The target is a bacterial DUF5655 domain-containing protein.

Target sequence: MEQCHFQDTYPIYSKEFPKTHVAFQNVDEICSYFCDQIENHPFARYVSTFDHYEHTVGIDEGLIDKAIMAAKVVLFCFGKKLTDPRVLSVRPRAIGICETDTHYVVSFLEAPNPLLTEILIKWVSDIKAVPA

Starting binder: SMTLKEQAKFITKLENYLKLILEIFKEVGIGNVSEEMLEEFVSVVQEIREQKAQYAEDKKNGKQ

Computed backbone of the complex, before any changes:
């Protein structure tokens, strides 16, 4: 998984998976994989899966790059404490899953909690180990 | 209030989380573990101990 700067400013983690290198057949199966990881964590909670492709299709004059075939966002919360009102600006967290004709792209913003960033890196790394 | 089955499931989640934290410590290197990561490790160990003690007490007292 590679750290980079989205639009030269925002630190994200991103990984591309050729479809031939993973057992998953579509974006929904990858979303389900992340939901399983979230559900198995004692301090994480699944919030929602947002279909960003359908959202953008539904916007008048909405534009989707022609290489994008599907786009979903898994929203979840992580942690035991709500001790600062401003925390809501960085929670819930989001995992982006995008499909092109040849690849899946999984990405997320660096979390303020560095342990959560490492957990997400590990969950994404383990995608290749998921059996068919 | 949690049933014994629900308590056992939660303890399993905590134990699996402890395993995940240890894997991360190995991956980043022990010298690169932040104080925040170490505090979380200690907190999870303490939570496991407390939950196992509560489970044993509840089971002794006939909780279902």
């Amino acid at each position: 998984m590679e750290q980079c700067h989205f639009q030269d400013t925002y630190p994200i983690y991103s990984k591309e998976f050729p479809k031939t290198h993973v057992a998953f057949q579509n974006v929904d199966e990858i979303c389900s994989y992340f939901c399983d990881q979230i559900e198995n964590h004692p301090f994480a909670r699944y919030v929602s899966t947002f279909d960003h492709y359908e959202h953008t299709v539904g916007i008048d004059e909405g534009l989707i790059d022609k290489a994008i075939m599907a786009a979903k966002v898994v929203l979840f919360c992580f942690g035991k404490k709500l001790t600062d009102p401003r925390v809501l600006s960085v929670r819930p967290r989001a995992i982006g899953i995008c499909e092109t004709d040849t690849h899946y792209v999984v990405s997320f913003l660096e979390a303020p909690n560095p342990l959560l960033t490492e957990i997400l890196i590990k969950w994404v790394s383990d995608i290749k180990a998921v059996p068919a | 209030s949690m049933t014994l089955k629900e308590q056992a499931k939660f303890i399993t989640k905590l134990e699996n989380y402890l395993k995940l934290i240890l894997e991360i410590f190995k991956e980043v290197g022990i010298g690169n573990v932040s104080e925040e990561m170490l505090e979380e490790f200690v907190s999870v160990v303490q939570e496991i101990r407390e939950q196992k003690a509560q489970y044993a007490e509840d089971k002794k007292n006939g909780k279902q």

All structures here are modeled, and every effect on binding is a prediction drawn from them rather than a measurement.

## Mutant 1

The binder takes F10K, L14Q, I21W and M37R. F10 rests on target P42, L14 on target P42 and F43, and M37 on target P114 and L115, which I21 only grazes. Predicted binding is much weaker than for the starting design, which remains the template. No reliable pose emerges. Polar side chains probably suit these nonpolar patches poorly, though no substitution is isolated.

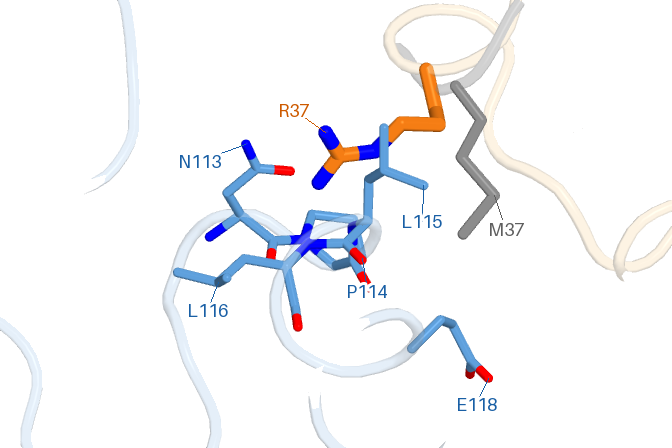
M37R is overlaid on the template's pose near target P114, L115 and E118, with the old side chain gray, the new one orange and target residues blue. Each close-up shows one of several predicted models, with close polar atoms joined by dashes; some don't hold up in repeat predictions, and the text doesn't count them.

## Mutant 2

F10Y, Y17F, L20F and S43K come together. F10 and Y17 lie against the target's H41–F43 loop, L20 meets target I119 and K122, and S43 skims target K80. The mutant underperforms badly in silico. Y10 adds a hydrogen bond to target K80, F17 reaches target I119 and F20 target W123, while K43 makes no lasting contact. These contacts do not explain the drop, although lysine near target K80 may be repelled.

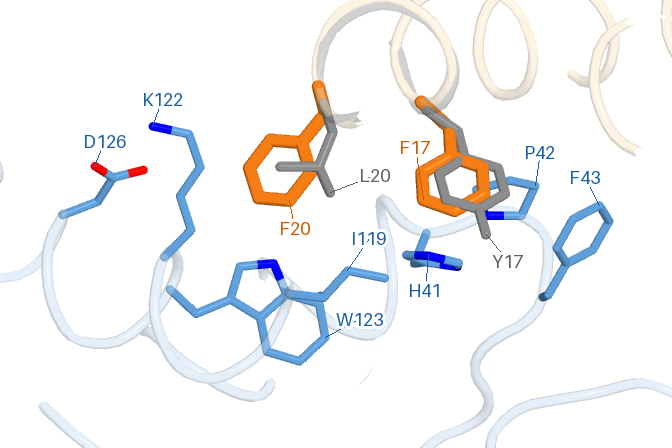
Y17F and L20F are shown with target H41, P42, F43, I119, K122 and W123.

## Mutant 3

E15L, N16R and S34P change two residues with no stable target contact, plus S34, which brushes target P114. Predicted binding is weaker. R16 hydrogen-bonds to target N40, L15 and P34 stay clear of the target, and packing shifts around target P114, L115 and E118. The cause of the decline is unclear.

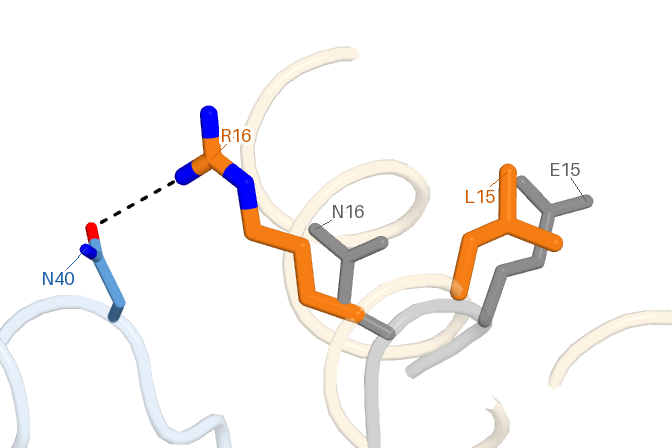
N16R and E15L are shown with target N40.

## Mutant 4

The substitutions are F10M, E23K, V28T and S43D. In the template, F10 covers target P42, E23 forms a salt bridge with target K122, V28 leans on target E118, and S43 grazes target K80. In silico, the mutant underperforms by a wide margin and cannot be placed with confidence. Losing the ring at 10 and facing target K122 with another lysine are plausible costs.

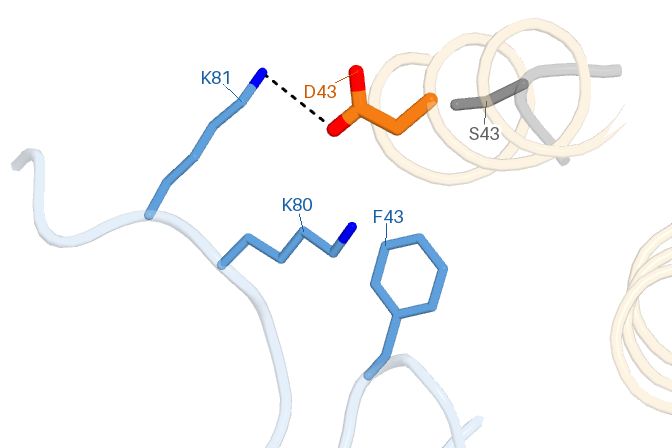
S43D is shown with target F43, K80 and K81.

## Mutant 5

K13S, L14G and I24V all shorten side chains. K13 hydrogen-bonds to the backbone of target E39 and lies along N40 and P42. L14 covers target P42 and F43, and I24 meets target L115, E118 and I119. Predicted binding is weaker. The pose shifts: S13 bonds to the backbone of target N40, G14 and V24 hardly reach the target, and Y17 leaves target P42. The smaller residues probably fill the interface less well.

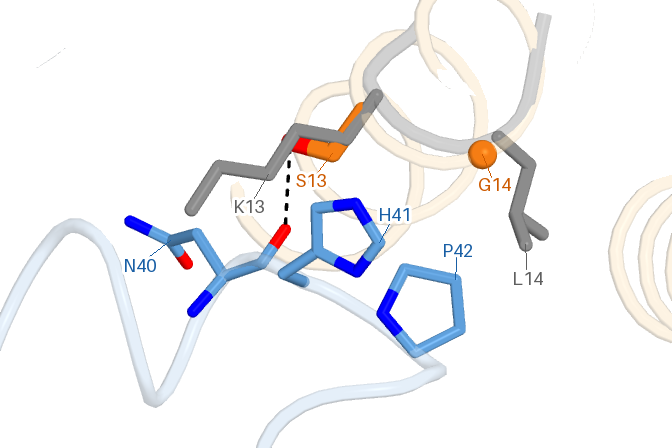
K13S and L14G are shown with target N40, H41 and P42, with the old binder overlaid on the new pose.

## Mutant 6

This mutant combines T12V, N16R, E23D and L38K. Of the old residues, only E23 engages the target, through its salt bridge to K122. The mutant falls far below the template in silico, with no dependable pose. The template's contacts offer little explanation for so large a loss.

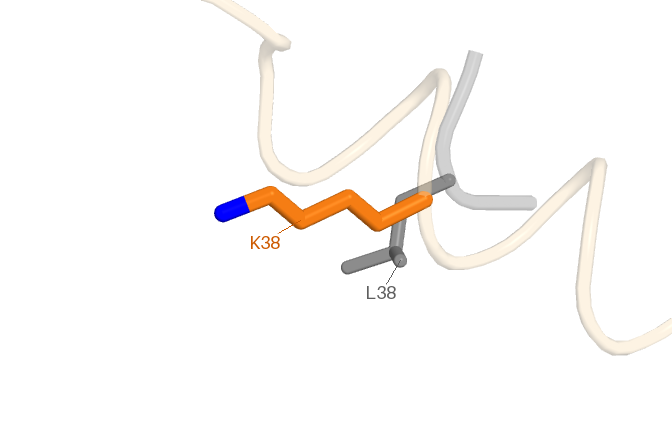
L38K is overlaid on the template's pose, with no target residue close enough to draw.

## Mutant 7

The binder receives I21M, I30V, S34P and S43E. I21, S34 and S43 lightly touch target L115, P114 and K80, respectively, and I30 has no lasting contact. This mutant outperforms the template in silico and replaces it.

P34 now sits against target P114 and E118, while E43 only skims target K80, and M21 and V30 stay off the target. Y17 gains target I119, and I24 and E27 gain target K122. Proline may stiffen the binder's loop, but it also appears in mutant 3, so any benefit seems to depend on context.

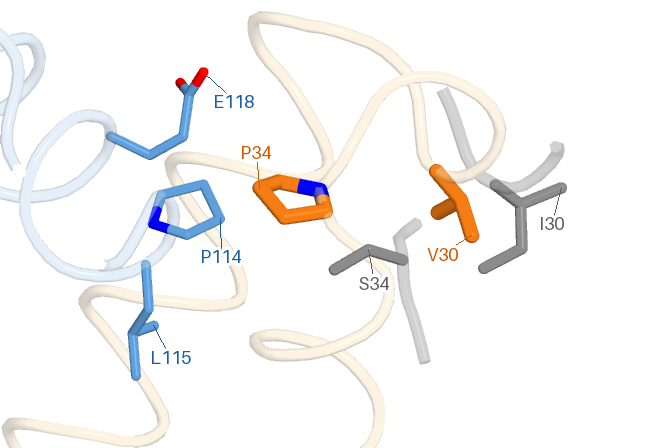
S34P and I30V are shown with target P114, L115 and E118.

## Mutant 8

K9E, N16R and V28K are applied. K9 and N16 have no stable partner on the target, and V28 now only brushes target E118. Predicted binding is stronger, and all three substitutions enter the template.

R16 hydrogen-bonds to target N40, K28 forms a salt bridge with target E118, and E9 remains free. Long, basic side chains probably reach polar partners that the shorter ones miss. R16 also appears in mutants 3 and 6, so it is no guarantee of a gain.

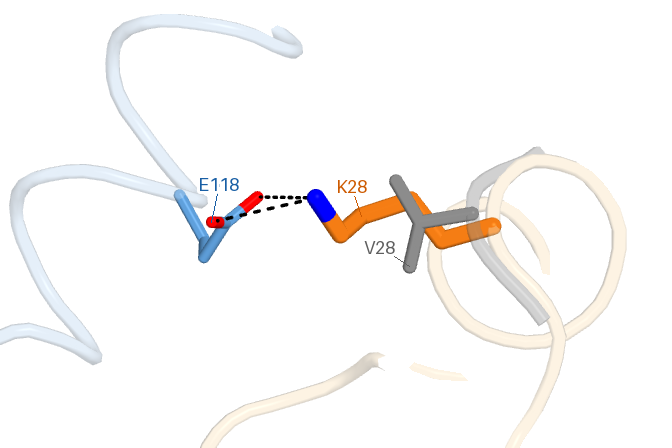
V28K is shown with target E118.

## Mutant 9

K13A, R16Q and M37V replace residues that bond to the backbone of target E39, bond to target N40, and rest on target L115 and E118, respectively. The result is much weaker predicted binding and no trustworthy pose. Shortening these side chains may loosen the grip of both binder helices at once.

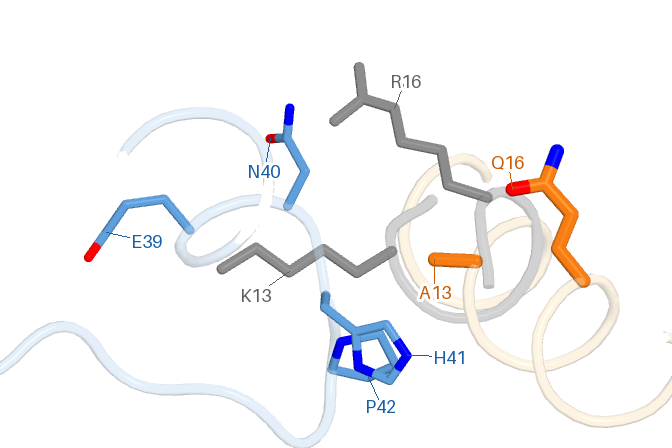
K13A and R16Q are shown with target E39, N40, H41 and P42.

## Mutant 10

Here the substitutions are F10W, K13I, L20A and E40K. F10 and K13 hold the target's E39–F43 stretch, and L20 meets target I119, K122 and W123. Binder E40 now pairs with target K80 and touches target L115. The mutant underperforms severely in silico, and its placement is uncertain. Isoleucine lacks lysine's hydrogen-bonding tip, alanine offers little packing, and K40 would probably repel target K80.

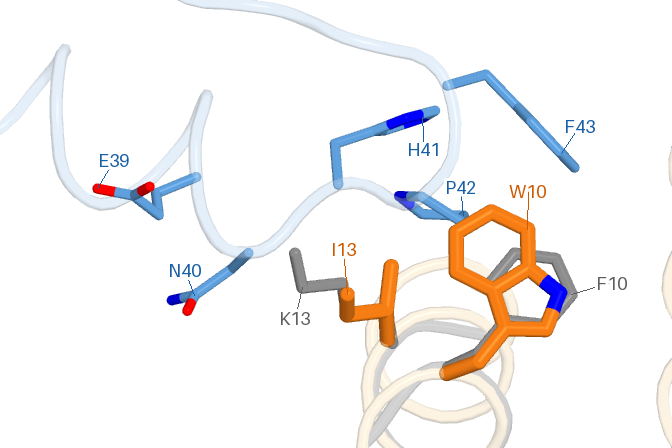
K13I and F10W are overlaid on the template's pose near target E39, N40, H41, P42 and F43.

## Mutant 11

R16D, E40V and E43F alter the hydrogen-bond donor to target N40 and the glutamates that now form salt bridges with target K80. Predicted binding is weaker. D16 loses contact, V40 keeps only target L115, and the binder's new F43 just grazes the target's F43. The missing polar interactions are the likely cost, and the added nonpolar surface does not appear to compensate.

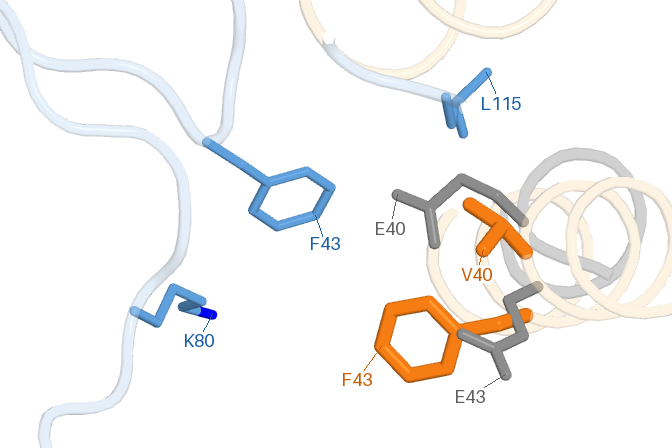
E40V and E43F are shown with target F43, K80 and L115.

## Mutant 12

The binder takes K13H, L14V, E36K and M37R. K13 and L14 contact the target's E39–F43 stretch, E36 rests on target P114, and M37 on target L115 and E118. Predicted binding is far weaker, with no convincing pose. Histidine and valine may fall short of their partners. As in mutant 1, arginine at 37 may suit target L115 poorly, despite the acidic E118 nearby.

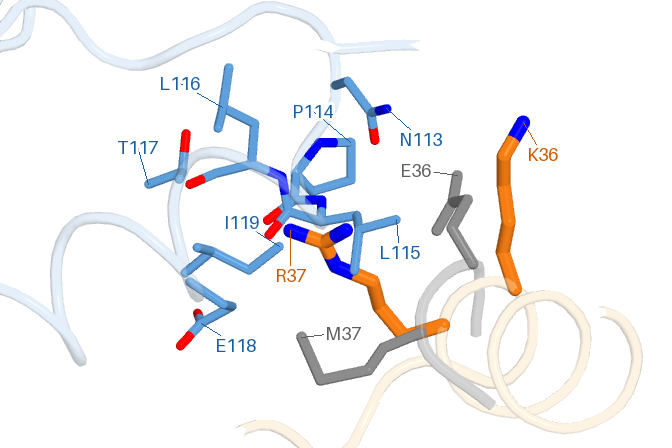
M37R and E36K are overlaid on the template's pose near target P114, L115 and E118.

## Mutant 13

I11L, E23D, L38K and E47I are introduced. Only E23 has a steady contact, pairing with target K122 while lying near the like-charged target D126. The mutant outperforms the template in silico, and all four substitutions carry forward.

D23 only brushes target K122, I47 grazes target F43, and L11 and K38 stay clear. K13 adds target H41, while L20 loses target W123. The shorter acid may ease repulsion from target D126 while E27 still pairs with K122. However, E23D and L38K also occur in mutant 6, and the source of the gain is unresolved.

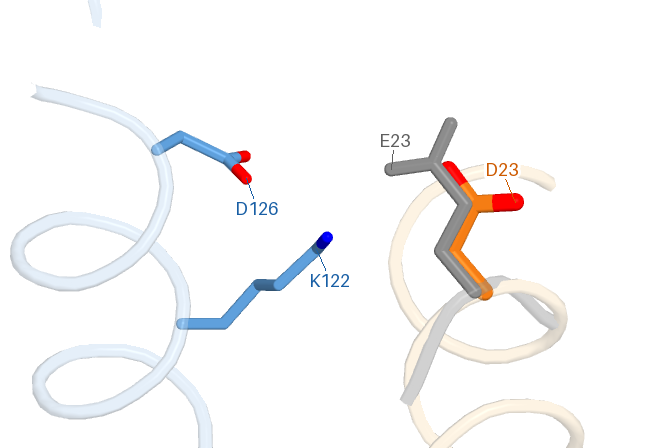
E23D is shown with target K122 and D126.

## Mutant 14

K13F, D23S, E36K and V44A are tested together. K13 bonds to the backbone of target E39 and runs along N40–P42, E36 touches target P114, and D23 and V44 skim target K122 and F43, respectively. In silico the mutant underperforms heavily and finds no reliable pose. Phenylalanine cannot supply lysine's hydrogen bond, which may contribute.

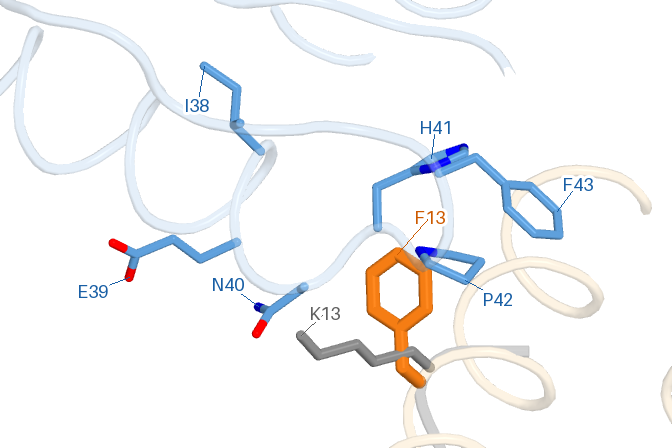
K13F is overlaid on the template's pose near target E39, N40, H41 and P42.

## Mutant 15

The next set is R16D, D23N and M37K. R16 bonds to target N40, D23 brushes target K122, and M37 lies on target L115 and E118. Predicted binding is much weaker, and the pose is undetermined. D16 probably misses target N40, as in mutant 11, and lysine may replace methionine's nonpolar packing poorly.

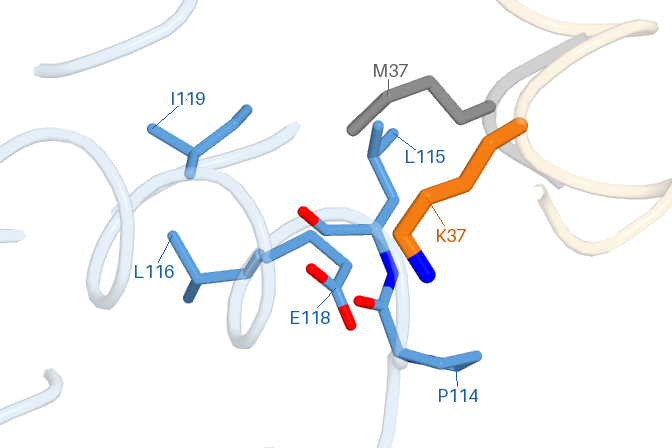
M37K is overlaid on the template's pose near target P114, L115 and E118.

## Mutant 16

L14I, R16L, P34E and E40W all change interface residues. L14 meets target P42 and F43, R16 target N40, P34 target P114 and E118, and E40 target K80 and L115. The mutant greatly underperforms in silico, without a credible pose. L16 and W40 cannot reproduce the old polar interactions, and E34 may be repelled by target E118.

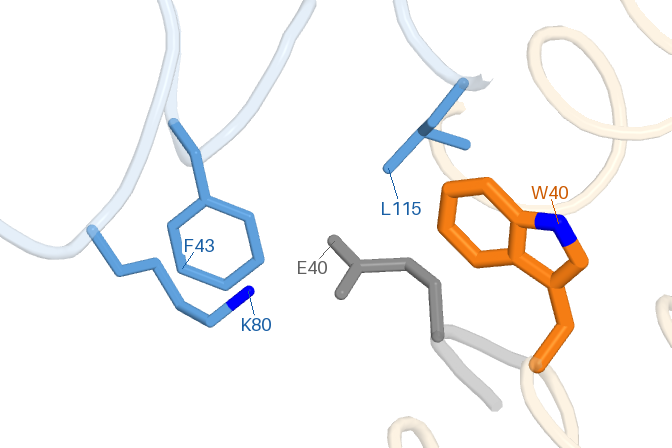
E40W is overlaid on the template's pose near target F43, K80 and L115.

## Mutant 17

This mutant carries R16Q, I24L, E27I and E40I. R16 bonds to target N40, I24 rests on target K122, and E27 and E40 form salt bridges with target K122 and K80, respectively. Predicted binding is far weaker, and modeling yields no firm placement. Removing acidic partners from the target's lysines is a likely contributor.

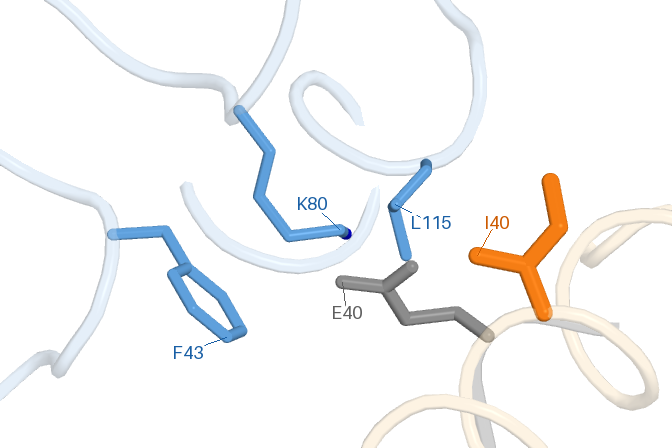
E40I is overlaid on the template's pose near target F43, K80 and L115.

## Mutant 18

K13Y, R16A and Y17W change neighbors on the binder's first helix. K13 and R16 hydrogen-bond to target E39 and N40, respectively, and Y17 bridges target H41–F43 and I119. The mutant underperforms sharply in silico and has no dependable pose. Larger rings may crowd the target loop, while alanine gives up the bond to N40.

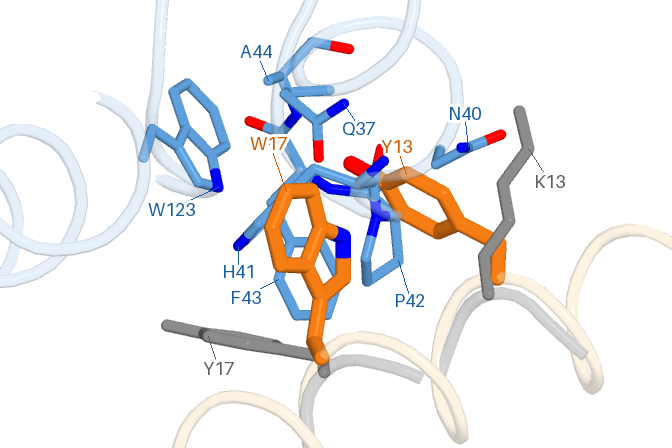
Y17W and K13Y are overlaid on the template's pose near target N40, H41, P42, F43 and W123.

## What the predictions favor

The best design is mutant 13, which also carries the substitutions of mutants 7 and 8. Its predicted binding is much stronger than the starting design's, and its interface is modeled with confidence.

Final binder: SMTLKEQAEFLTKLERYLKLMLDIFKEKGVGNVPEEMKEEFVEVVQIIREQKAQYAEDKKNGKQ

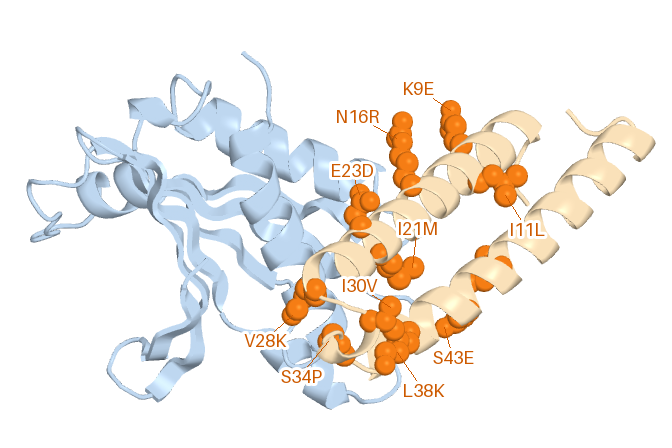
The final complex shows the target in pale blue and the binder in pale orange, with side chains that differ from the start as orange spheres.

Since every mutant combines substitutions, preferences at single positions are inferences. The predictions favor a nonpolar center, with binder F10, L14 and Y17 covering target P42 and F43, and Y17, L20 and I24 lying along target I119 and K122. Binder P34 and E36 rest on target P114, and the flexible, uncharged M37 covers target L115.

Around this center, they favor long basic residues: K13 for the backbone of target E39, R16 for target N40, and K28 for target E118. The target's lysines are matched by acids, with binder E27 facing K122 and binder E40 and E43 facing K80. The salt bridge from binder position 23 appears dispensable.

The predictions argue against replacing binder K13, shrinking or reshaping the central residues, putting a positive charge at 37, and removing the acids that face target K80. Larger aromatic rings also appear only in mutants that underperform in silico, so a close fit and complementary charge seem to matter more than added bulk.